# Fitting a minibinder to a bacterial DUF503 protein

The surface this binder covers is mostly helical, with hydrophobic side chains lying among polar and charged ones. It belongs to a bacterial DUF503 domain-containing protein.

Target sequence: MGSSVFEVGDARLSDWTSRRRAATPPETKAVHVGTLEVGLAVHAAQSLKDRRRSVESLKRRIRNTFNAAVADLDDDPVPGRARIGVSCVSNDPRRLDAQMRAILEFIERVHLDLEVTDDAIEIIHL

Starting minibinder, 78 residues: SEEEEAFFAGFTALFAEFYRLVRENDDWPPVEGEAREEFTLDQLIGAILQVLNMPEFSEETKAKLREFLRQVEEELAQ

In silico complex, binder last:
């Protein structure tokens, strides 16, 4: 099976299938949980309604892009700021770390009206 | 333009192969009803970003993906 459908680079997408040939080391735990906490400035928000619209749009885009759960972490929201939490599970902690970092970078790139002000990523081995 | 159409045709093919590989790994969100050879642009961006953060991909591959991502973002800014 080749990558004859298209060319992006050398052996390009077939590089990604090489996982089935490489053995990964055994994990000491079966379940890993990644968490990302993100503080956001909501630049276009003049009201709590504007804030909610922007934050809910971002949450939906994250859920539609990644296999992730997303929550609004504010108890008492104010216009102009938000805090969200994201979590993922995996059996591969390095892939999970890559996923959490990809989610953060996605947030930074795809929402022009939201700015990341702080972030924290944690991988929890259960 | 013809160049833009060729770019997006290659983009569609890349979507199809990347989507296939990602679904085999179970780490990506399920895509119902639209599962065949289509990604949203968000999904493509997310997948590229994940590859860029994974150590098992070569820097040559990552450099090409970074350039591709820049081109995609430049087209969206127009």
């Amino acid at each position: 099976m080749g990558s004859s459908v298209f060319e992006v680079g050398d052996a390009r997408l077939s590089d990604w299938t090489s996982r089935r040939r490489a053995a990964t080391p055994p994990e000491t735990k079966a379940v890993h949980v990644g968490t990302l906490e993100v503080g956001l400035a909501v630049h276009a928000a003049q009201s709590l309604k504007d804030r909610r619209r922007s934050v809910e749009s971002l949450k939906r885009r994250i859920r539609n892009t990644f296999n992730a759960a997303v929550a609004d972490l504010d108890d008492d929201p104010v216009p102009g700021r938000a805090r969200i939490g994201v979590s993922c599970v995996s059996n591969d902690p390095r892939r999970l770390d890559a996923q959490m970092r990809a989610i953060l970078e996605f947030i930074e790139r795809v929402h022009l009206d939201l700015e990341v002000t702080d972030d924290a990523i944690e991988i929890i081995h259960l | 333009s013809e160049e833009e159409e060729a770019f997006f045709a290659g983009f569609t093919a890349l979507f199809a192969e990347f989507y296939r590989l990602v679904r085999e790994n179970d780490d990506w969100p399920p895509v119902e009803g639209e599962a065949r050879e289509e990604f949203t642009l968000d999904q493509l961006i997310g997948a590229i970003l994940q590859v860029l953060n994974m150590p098992e991909f070569s820097e040559e591959t990552k450099a090409k993906l970074r350039e591709f991502l820049r081109q995609v973002e430049e087209e969206l800014a127009q």

All structures here, and all verdicts on whether a mutation strengthens, weakens or maintains binding, are computed rather than measured. Mutations are always in the binder, and each mutant is built from and compared with the template, the best design so far.

## 1. p.Leu14Gly and p.Arg20Gln

Q: What do p.Leu14Gly and p.Arg20Gln do in the binder's second helix?

A: They are predicted to be deleterious, and the template stays. Neither position holds a lasting target contact before or after, yet the binder shifts. Glycine may destabilize the helix, but the contacts offer no explanation.

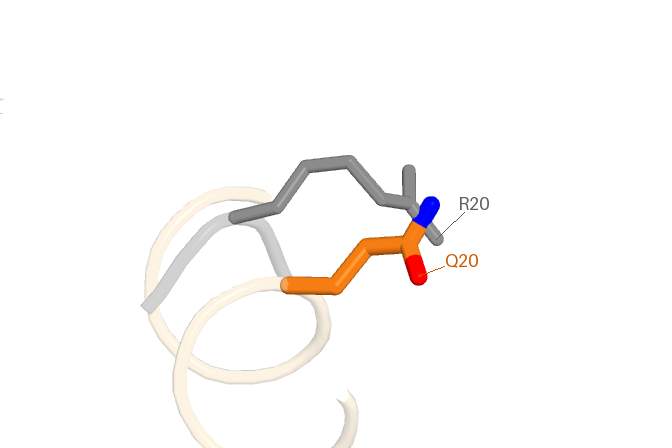
p.Arg20Gln, old side chain gray and new orange, with no target residue (blue in other close-ups) near enough to draw. Dashes in these pictures mark polar contacts in a single prediction; the description keeps to bonds found in a majority of the models.

## 2. p.Phe7Leu and p.Gln50Tyr

Q: How does the binder fare with p.Phe7Leu in helix 1 and p.Gln50Tyr in helix 4?

A: The pair is predicted to be beneficial and enters the template. Gln50 rested against target Gln99, whereas Tyr50, in a shifted pose, also reaches target Trp16, Arg95 and Ala98. The broad ring plausibly covers more surface, though Leu7, which has no stable target contact, may contribute indirectly.

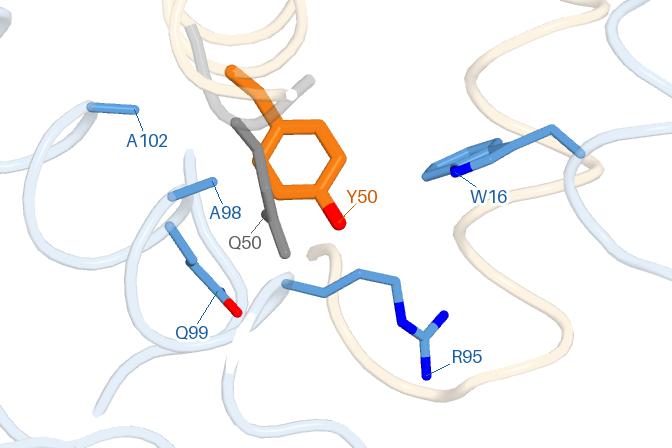
p.Gln50Tyr among target Trp16, Arg95, Ala98, Gln99 and Ala102.

## 3. p.Asn53Val and p.Glu73Asp

Q: What follows from p.Asn53Val in helix 4 with p.Glu73Asp in helix 5?

A: A strongly deleterious effect is predicted, and both are dropped. In the template, Asn53 hydrogen-bonds to target Glu105 and Glu73 forms a salt bridge with target Arg109. Valine's side chain cannot hydrogen-bond and aspartate has less reach, so either could be responsible, but the mutant cannot be placed reliably.

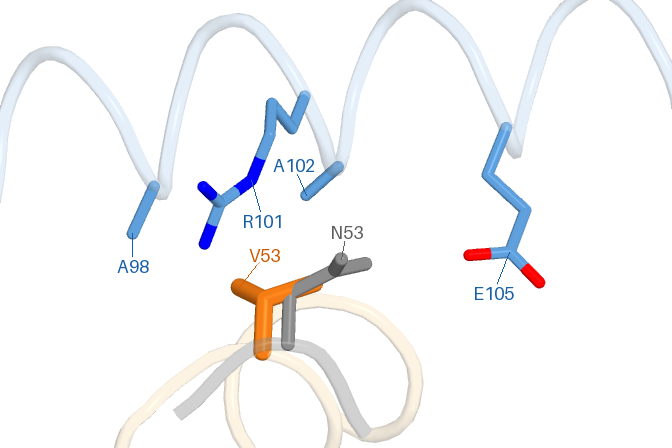
p.Asn53Val beside target Ala98, Arg101, Ala102 and Glu105.

## 4. p.Glu17Trp and p.Asp42Phe

Q: What if two acids turn aromatic, through p.Glu17Trp in helix 2 and p.Asp42Phe in helix 4?

A: This is predicted to be severely deleterious, leaving the template unchanged. Glu17 only grazed target Leu13, but Asp42 paired with target Arg61 and lay against Phe106. Losing that charge pair is a likely cause, although the mutant has no trustworthy pose to inspect.

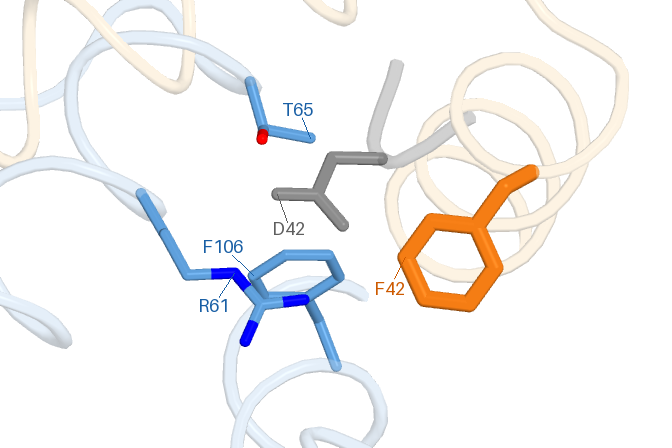
p.Asp42Phe overlaid on the template's pose, with target Arg61, Thr65 and Phe106.

## 5. p.Phe11Asn and p.Pro29Phe

Q: How do the loop mutations p.Phe11Asn and p.Pro29Phe turn out?

A: They are predicted to be beneficial, making this mutant the template. Position 11 has no persistent target contact either way. Pro29 lay against target Thr65, Phe66 and Asn67, while Phe29 merely brushes the last two. Nearby, binder Asp27 and Trp28 gain backbone hydrogen bonds with target Asn67, as Asp27 leaves target Arg95 and Gln99. Loop rearrangement may help, but neither mutation can be credited alone.

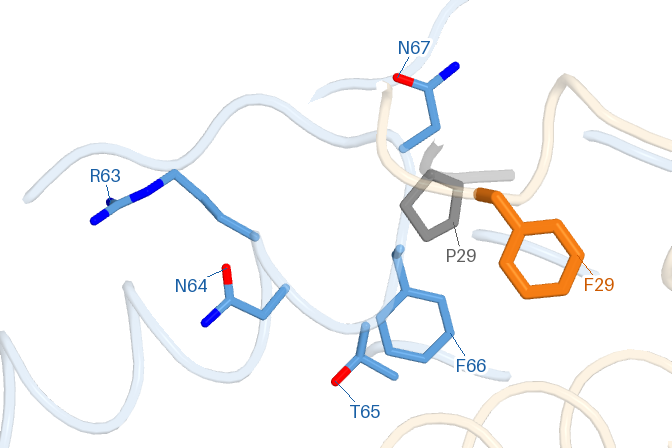
p.Pro29Phe alongside target residues Arg63 through Asn67.

## 6. p.Asp27Asn

Q: Does removing a loop charge with p.Asp27Asn matter?

A: The mutation is predicted to be neutral and is not adopted. Asn27 loses the backbone hydrogen bond with target Asn67, and the binder takes a different pose. That bond therefore looks dispensable.

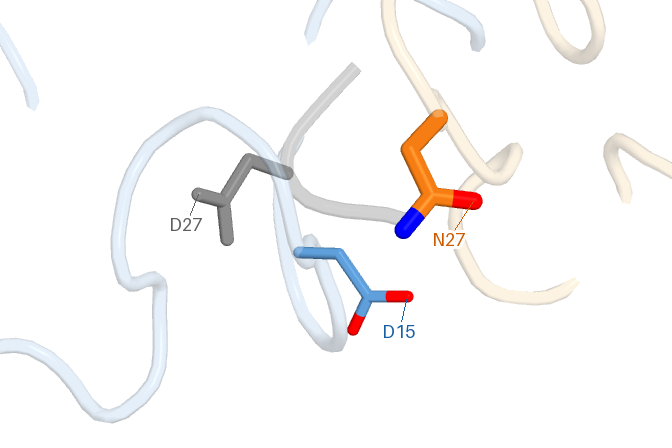
p.Asp27Asn near target Asp15, with the template overlaid on the new pose.

## 7. p.Gln43Tyr

Q: What does p.Gln43Tyr do by adding a ring to helix 4?

A: It is predicted to be neutral, so Gln43 stays. A hydrogen bond to the backbone of target Asn64 gives way to packing against Thr65, and the shifted binder loses loop contacts with target Asn64 and Asn67. The new packing may offset the losses.

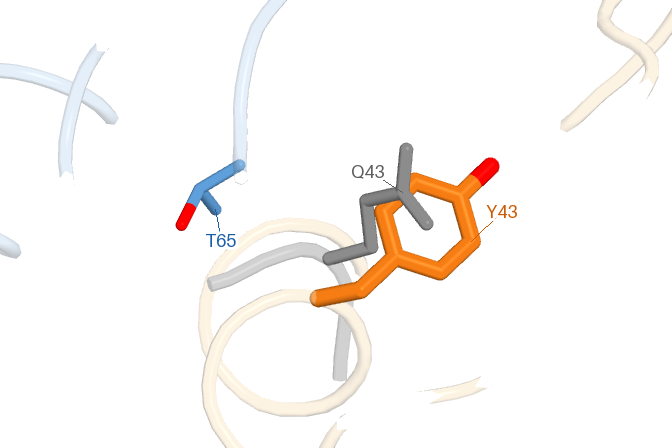
p.Gln43Tyr next to target Thr65.

## 8. p.Asn53Gln

Q: What happens when p.Asn53Gln lengthens a helix 4 side chain by one carbon?

A: The predicted effect is deleterious, and Asn53 is retained. Gln53 still lies against target Ala98 and Arg101, but the hydrogen bond to Glu105 disappears and the pose shifts. Both residues carry an amide, which suggests that its exact placement matters.

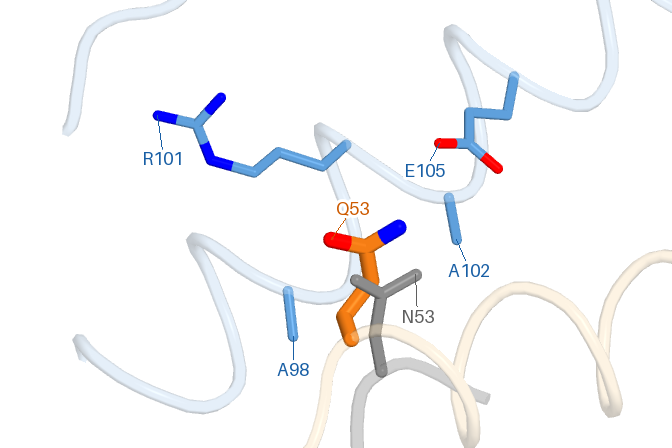
p.Asn53Gln with target Ala98, Arg101, Ala102 and Glu105.

## 9. p.Leu49Val and p.Leu69Lys

Q: How does the design respond to p.Leu49Val in helix 4 and p.Leu69Lys in helix 5?

A: The combination is predicted to be highly deleterious and is discarded. Leu49 nestled among target Ala102, Glu105, Phe106 and Arg109, and Leu69 leaned on that same arginine. No dependable arrangement emerges for the mutant. Valine may underfill the site, lysine may repel the arginine, or both.

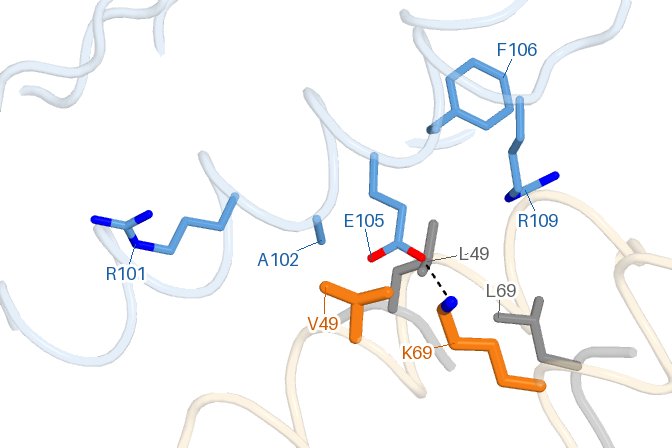
p.Leu49Val and p.Leu69Lys with target Arg101, Ala102, Glu105, Phe106 and Arg109.

## 10. p.Asp26Glu and p.Asp42Ser

Q: What comes of pairing p.Asp26Glu in a loop with p.Asp42Ser in helix 4?

A: The mutant is set aside, as the pair is predicted to be deleterious. Ser42 keeps contact with target Phe106 but cannot form the salt bridge to Arg61. Glu26 gives up a faint contact with target Asn67, and the binder shifts. The missing bridge is the more obvious suspect, though the effects are not separated.

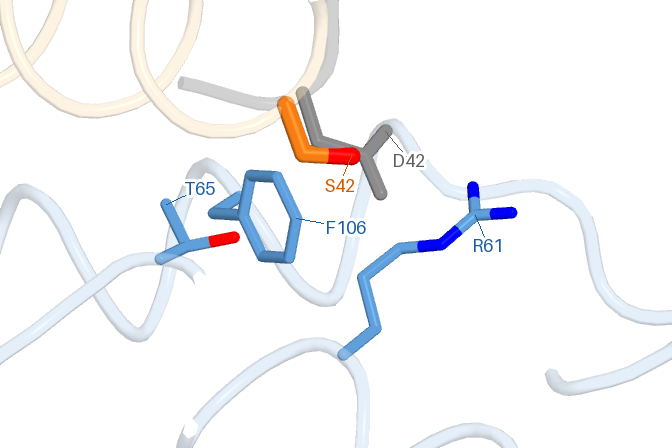
p.Asp42Ser facing target Arg61, Thr65 and Phe106.

## 11. p.Asp42Gly

Q: What does p.Asp42Gly do on its own in helix 4?

A: It is predicted to be strongly deleterious, so Asp42 remains. Glycine loses the salt bridge to target Arg61 and only skims Thr65 and Phe106. This single mutation isolates position 42, where the cost probably combines lost charge, lost packing and a more flexible helix.

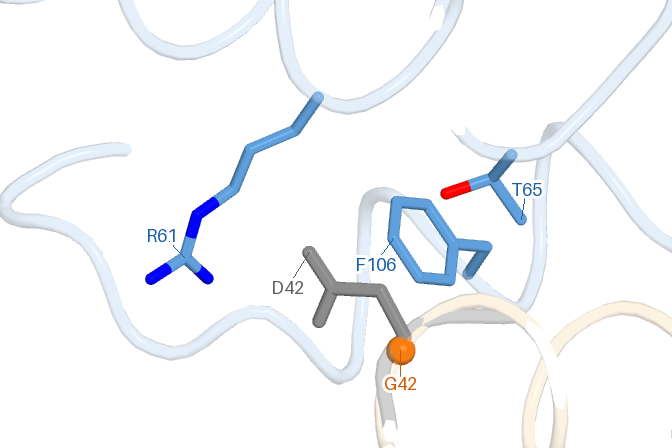
p.Asp42Gly with target Arg61, Thr65 and Phe106.

## 12. p.Tyr50Phe

Q: What changes when p.Tyr50Phe removes a hydroxyl from helix 4?

A: The prediction is neutral, and the template keeps Tyr50. Either ring lies against target Arg95, Ala98 and Gln99, suggesting that the ring matters more than the hydroxyl. As the pose shifts, binder Glu56 gains a salt bridge with target Arg95, while binder Leu69 leaves target Arg109.

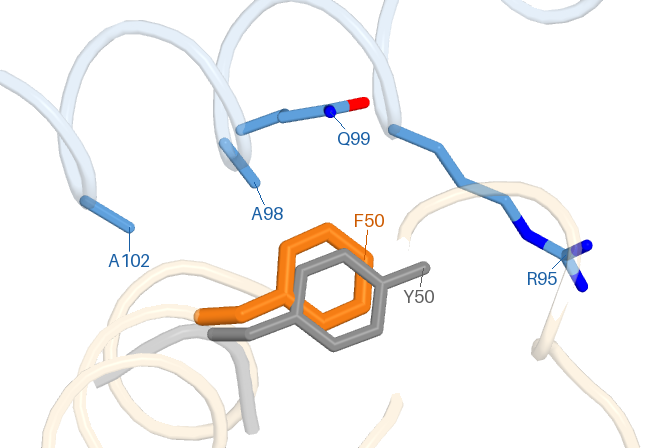
p.Tyr50Phe against target Arg95, Ala98, Gln99 and Ala102.

## 13. p.Gly33Ile

Q: What is the effect of p.Gly33Ile in helix 3?

A: It is predicted to be beneficial and is carried forward. Neither residue steadily contacts the target, and the shifted binder loses loop contacts with target Asn64 and Asn67, so the contacts do not explain the gain. Replacing glycine might restrict the binder's backbone in a useful way.

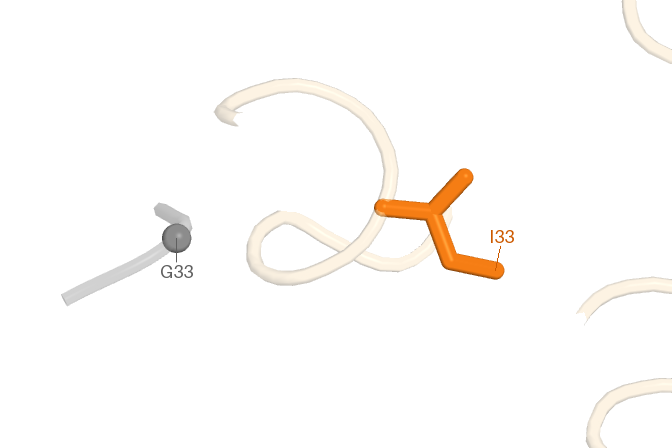
p.Gly33Ile, with no target residue close enough to show.

## 14. p.Gly46Gln and p.Phe57Val

Q: How do p.Gly46Gln in helix 4 and p.Phe57Val in the following loop fare?

A: Together they are predicted to be severely deleterious, and neither is kept. Gly46 lightly touched target Thr65, Phe66, Ala102 and Phe106, while Phe57 had no lasting target contact. Glutamine may crowd this close approach, although the mutant's placement is too uncertain to show it.

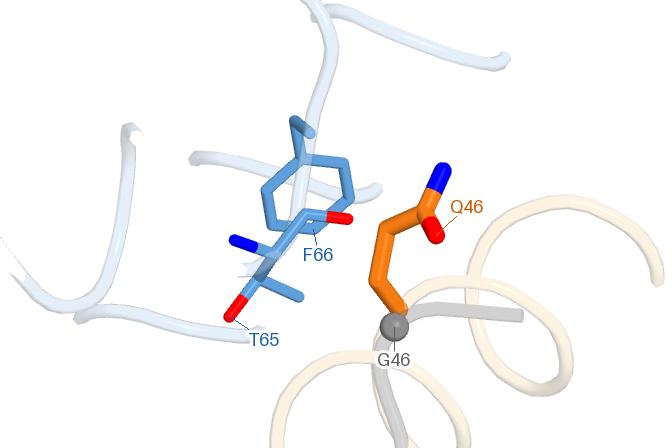
p.Gly46Gln overlaid on the template's pose, beside target Thr65 and Phe66.

## 15. p.Trp28Ile and p.Gly46Gln

Q: What if p.Gly46Gln comes with the loop mutation p.Trp28Ile?

A: The prediction is again strongly deleterious, and the template stands. Trp28 had only a glancing contact with target Arg95, and the mutant yields no reliable complex. Suspicion falls on the shared Gln46, though losing tryptophan could also disturb the binder's fold.

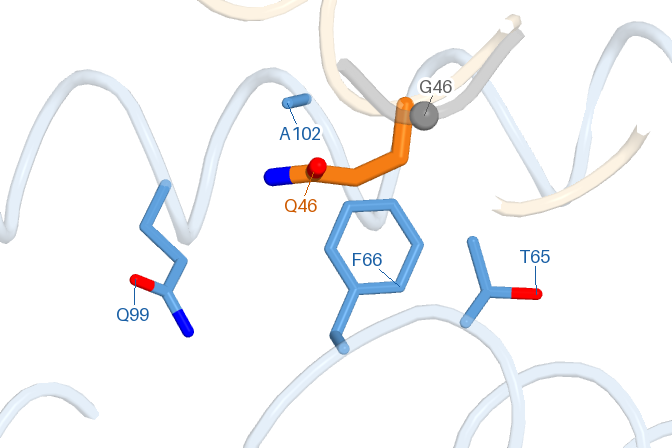
p.Gly46Gln overlaid on the template's pose, with target Thr65, Phe66, Gln99 and Ala102.

## 16. p.Gly46Gln and p.Ala47Gly

Q: What about the adjacent helix 4 mutations p.Gly46Gln and p.Ala47Gly?

A: They are predicted to be highly deleterious and are dropped. Gln46 presses on target Thr65 and Phe66 but lacks glycine's light contact with Ala102 and Phe106. The binder shifts, and its Gln43 loses the hydrogen bond to target Asn64. Position 47 holds no target contact in either form. Crowding fits all three Gln46 mutants, although none tests that mutation alone.

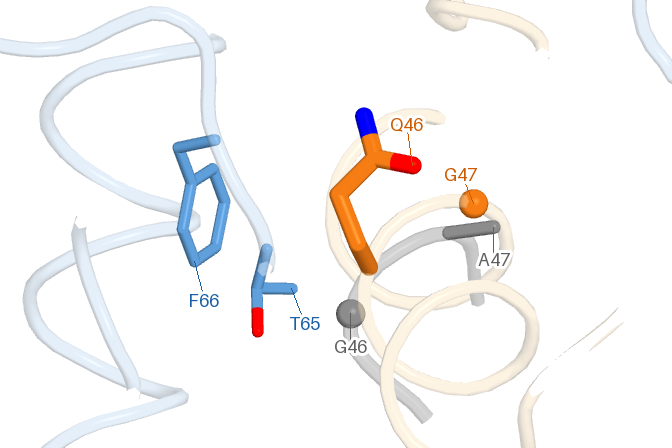
p.Gly46Gln and p.Ala47Gly near target Thr65 and Phe66.

## 17. p.Asp42Asn and p.Met54Glu

Q: What results from p.Asp42Asn in helix 4 with p.Met54Glu in the next loop?

A: A large deleterious effect is predicted, so the template is unchanged. Asn42 still touches target Arg61 and Phe106, but without a salt bridge. Glu54, like methionine, grazes target Arg95 and Ala98, and now Arg94 too. Asparagine is close to aspartate in shape, which points to charge as the need at position 42, though Glu54 may share the blame.

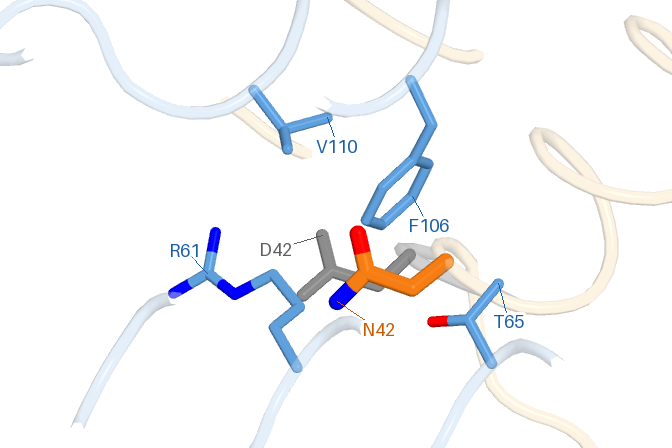
p.Asp42Asn among target Arg61, Thr65, Phe106 and Val110.

## 18. p.Asp26Pro

Q: How does the loop mutation p.Asp26Pro affect the design?

A: It is predicted to be deleterious, and Asp26 stays. Neither residue maintains a target contact, and in the shifted pose binder Met54 even gains one with target Ala98. The contacts leave this unexplained, but proline may constrain the loop unfavorably.

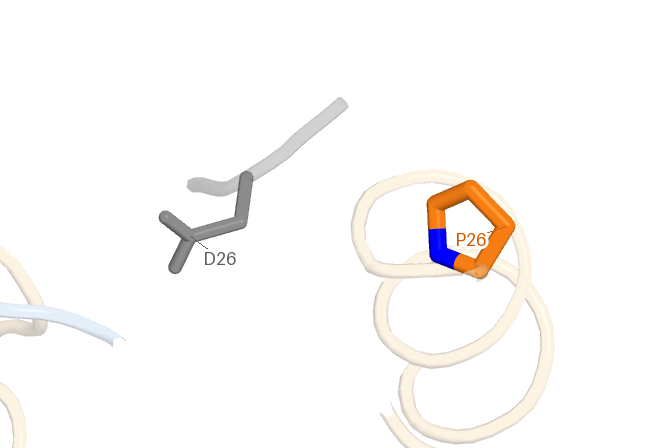
p.Asp26Pro, with no target residue near enough to appear.

## The resulting design and its lessons

The best design is mutant 13, carrying p.Phe7Leu, p.Phe11Asn, p.Pro29Phe, p.Gly33Ile and p.Gln50Tyr. It is predicted to be far better than the start, and its interface is modelled with confidence.

Final sequence: SEEEEALFAGNTALFAEFYRLVRENDDWFPVEIEAREEFTLDQLIGAILYVLNMPEFSEETKAKLREFLRQVEEELAQ

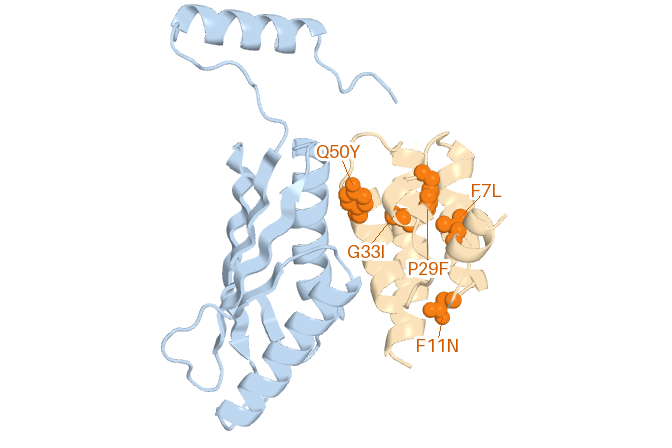
The final complex, target pale blue and binder pale orange, with side chains that differ from the start as orange spheres.

The predictions favor an interface carried by binder helix 4. Position 42 prefers negatively charged aspartate opposite target Arg61, and position 53 a short amide that hydrogen-bonds to target Glu105. Position 50 suits an aromatic ring, tyrosine or phenylalanine, over target Arg95, Ala98 and Gln99. On the evidence of paired mutations, position 49 should keep leucine's hydrophobic bulk against target Ala102 and Phe106, and position 46 should stay glycine. Position 43 accepts glutamine or tyrosine.

Around this core, binder Ile45 and Leu76 meet target Val110, and binder Leu69 and Glu73 hold target Arg109. Binder Glu32 and Glu56 pair with target Arg95 and Arg94, respectively. None of these positions is tested alone. Away from the contacts, isoleucine is favored over glycine at binder position 33.

The predictions argue against removing the binder's charge at 42 or lengthening its amide at 53 and, less directly, against adding bulk at 46, shrinking 49 or placing a positive charge at 69. They favor a close-fitting helix with a hydrophobic center, bordered by acids that meet the target's arginines.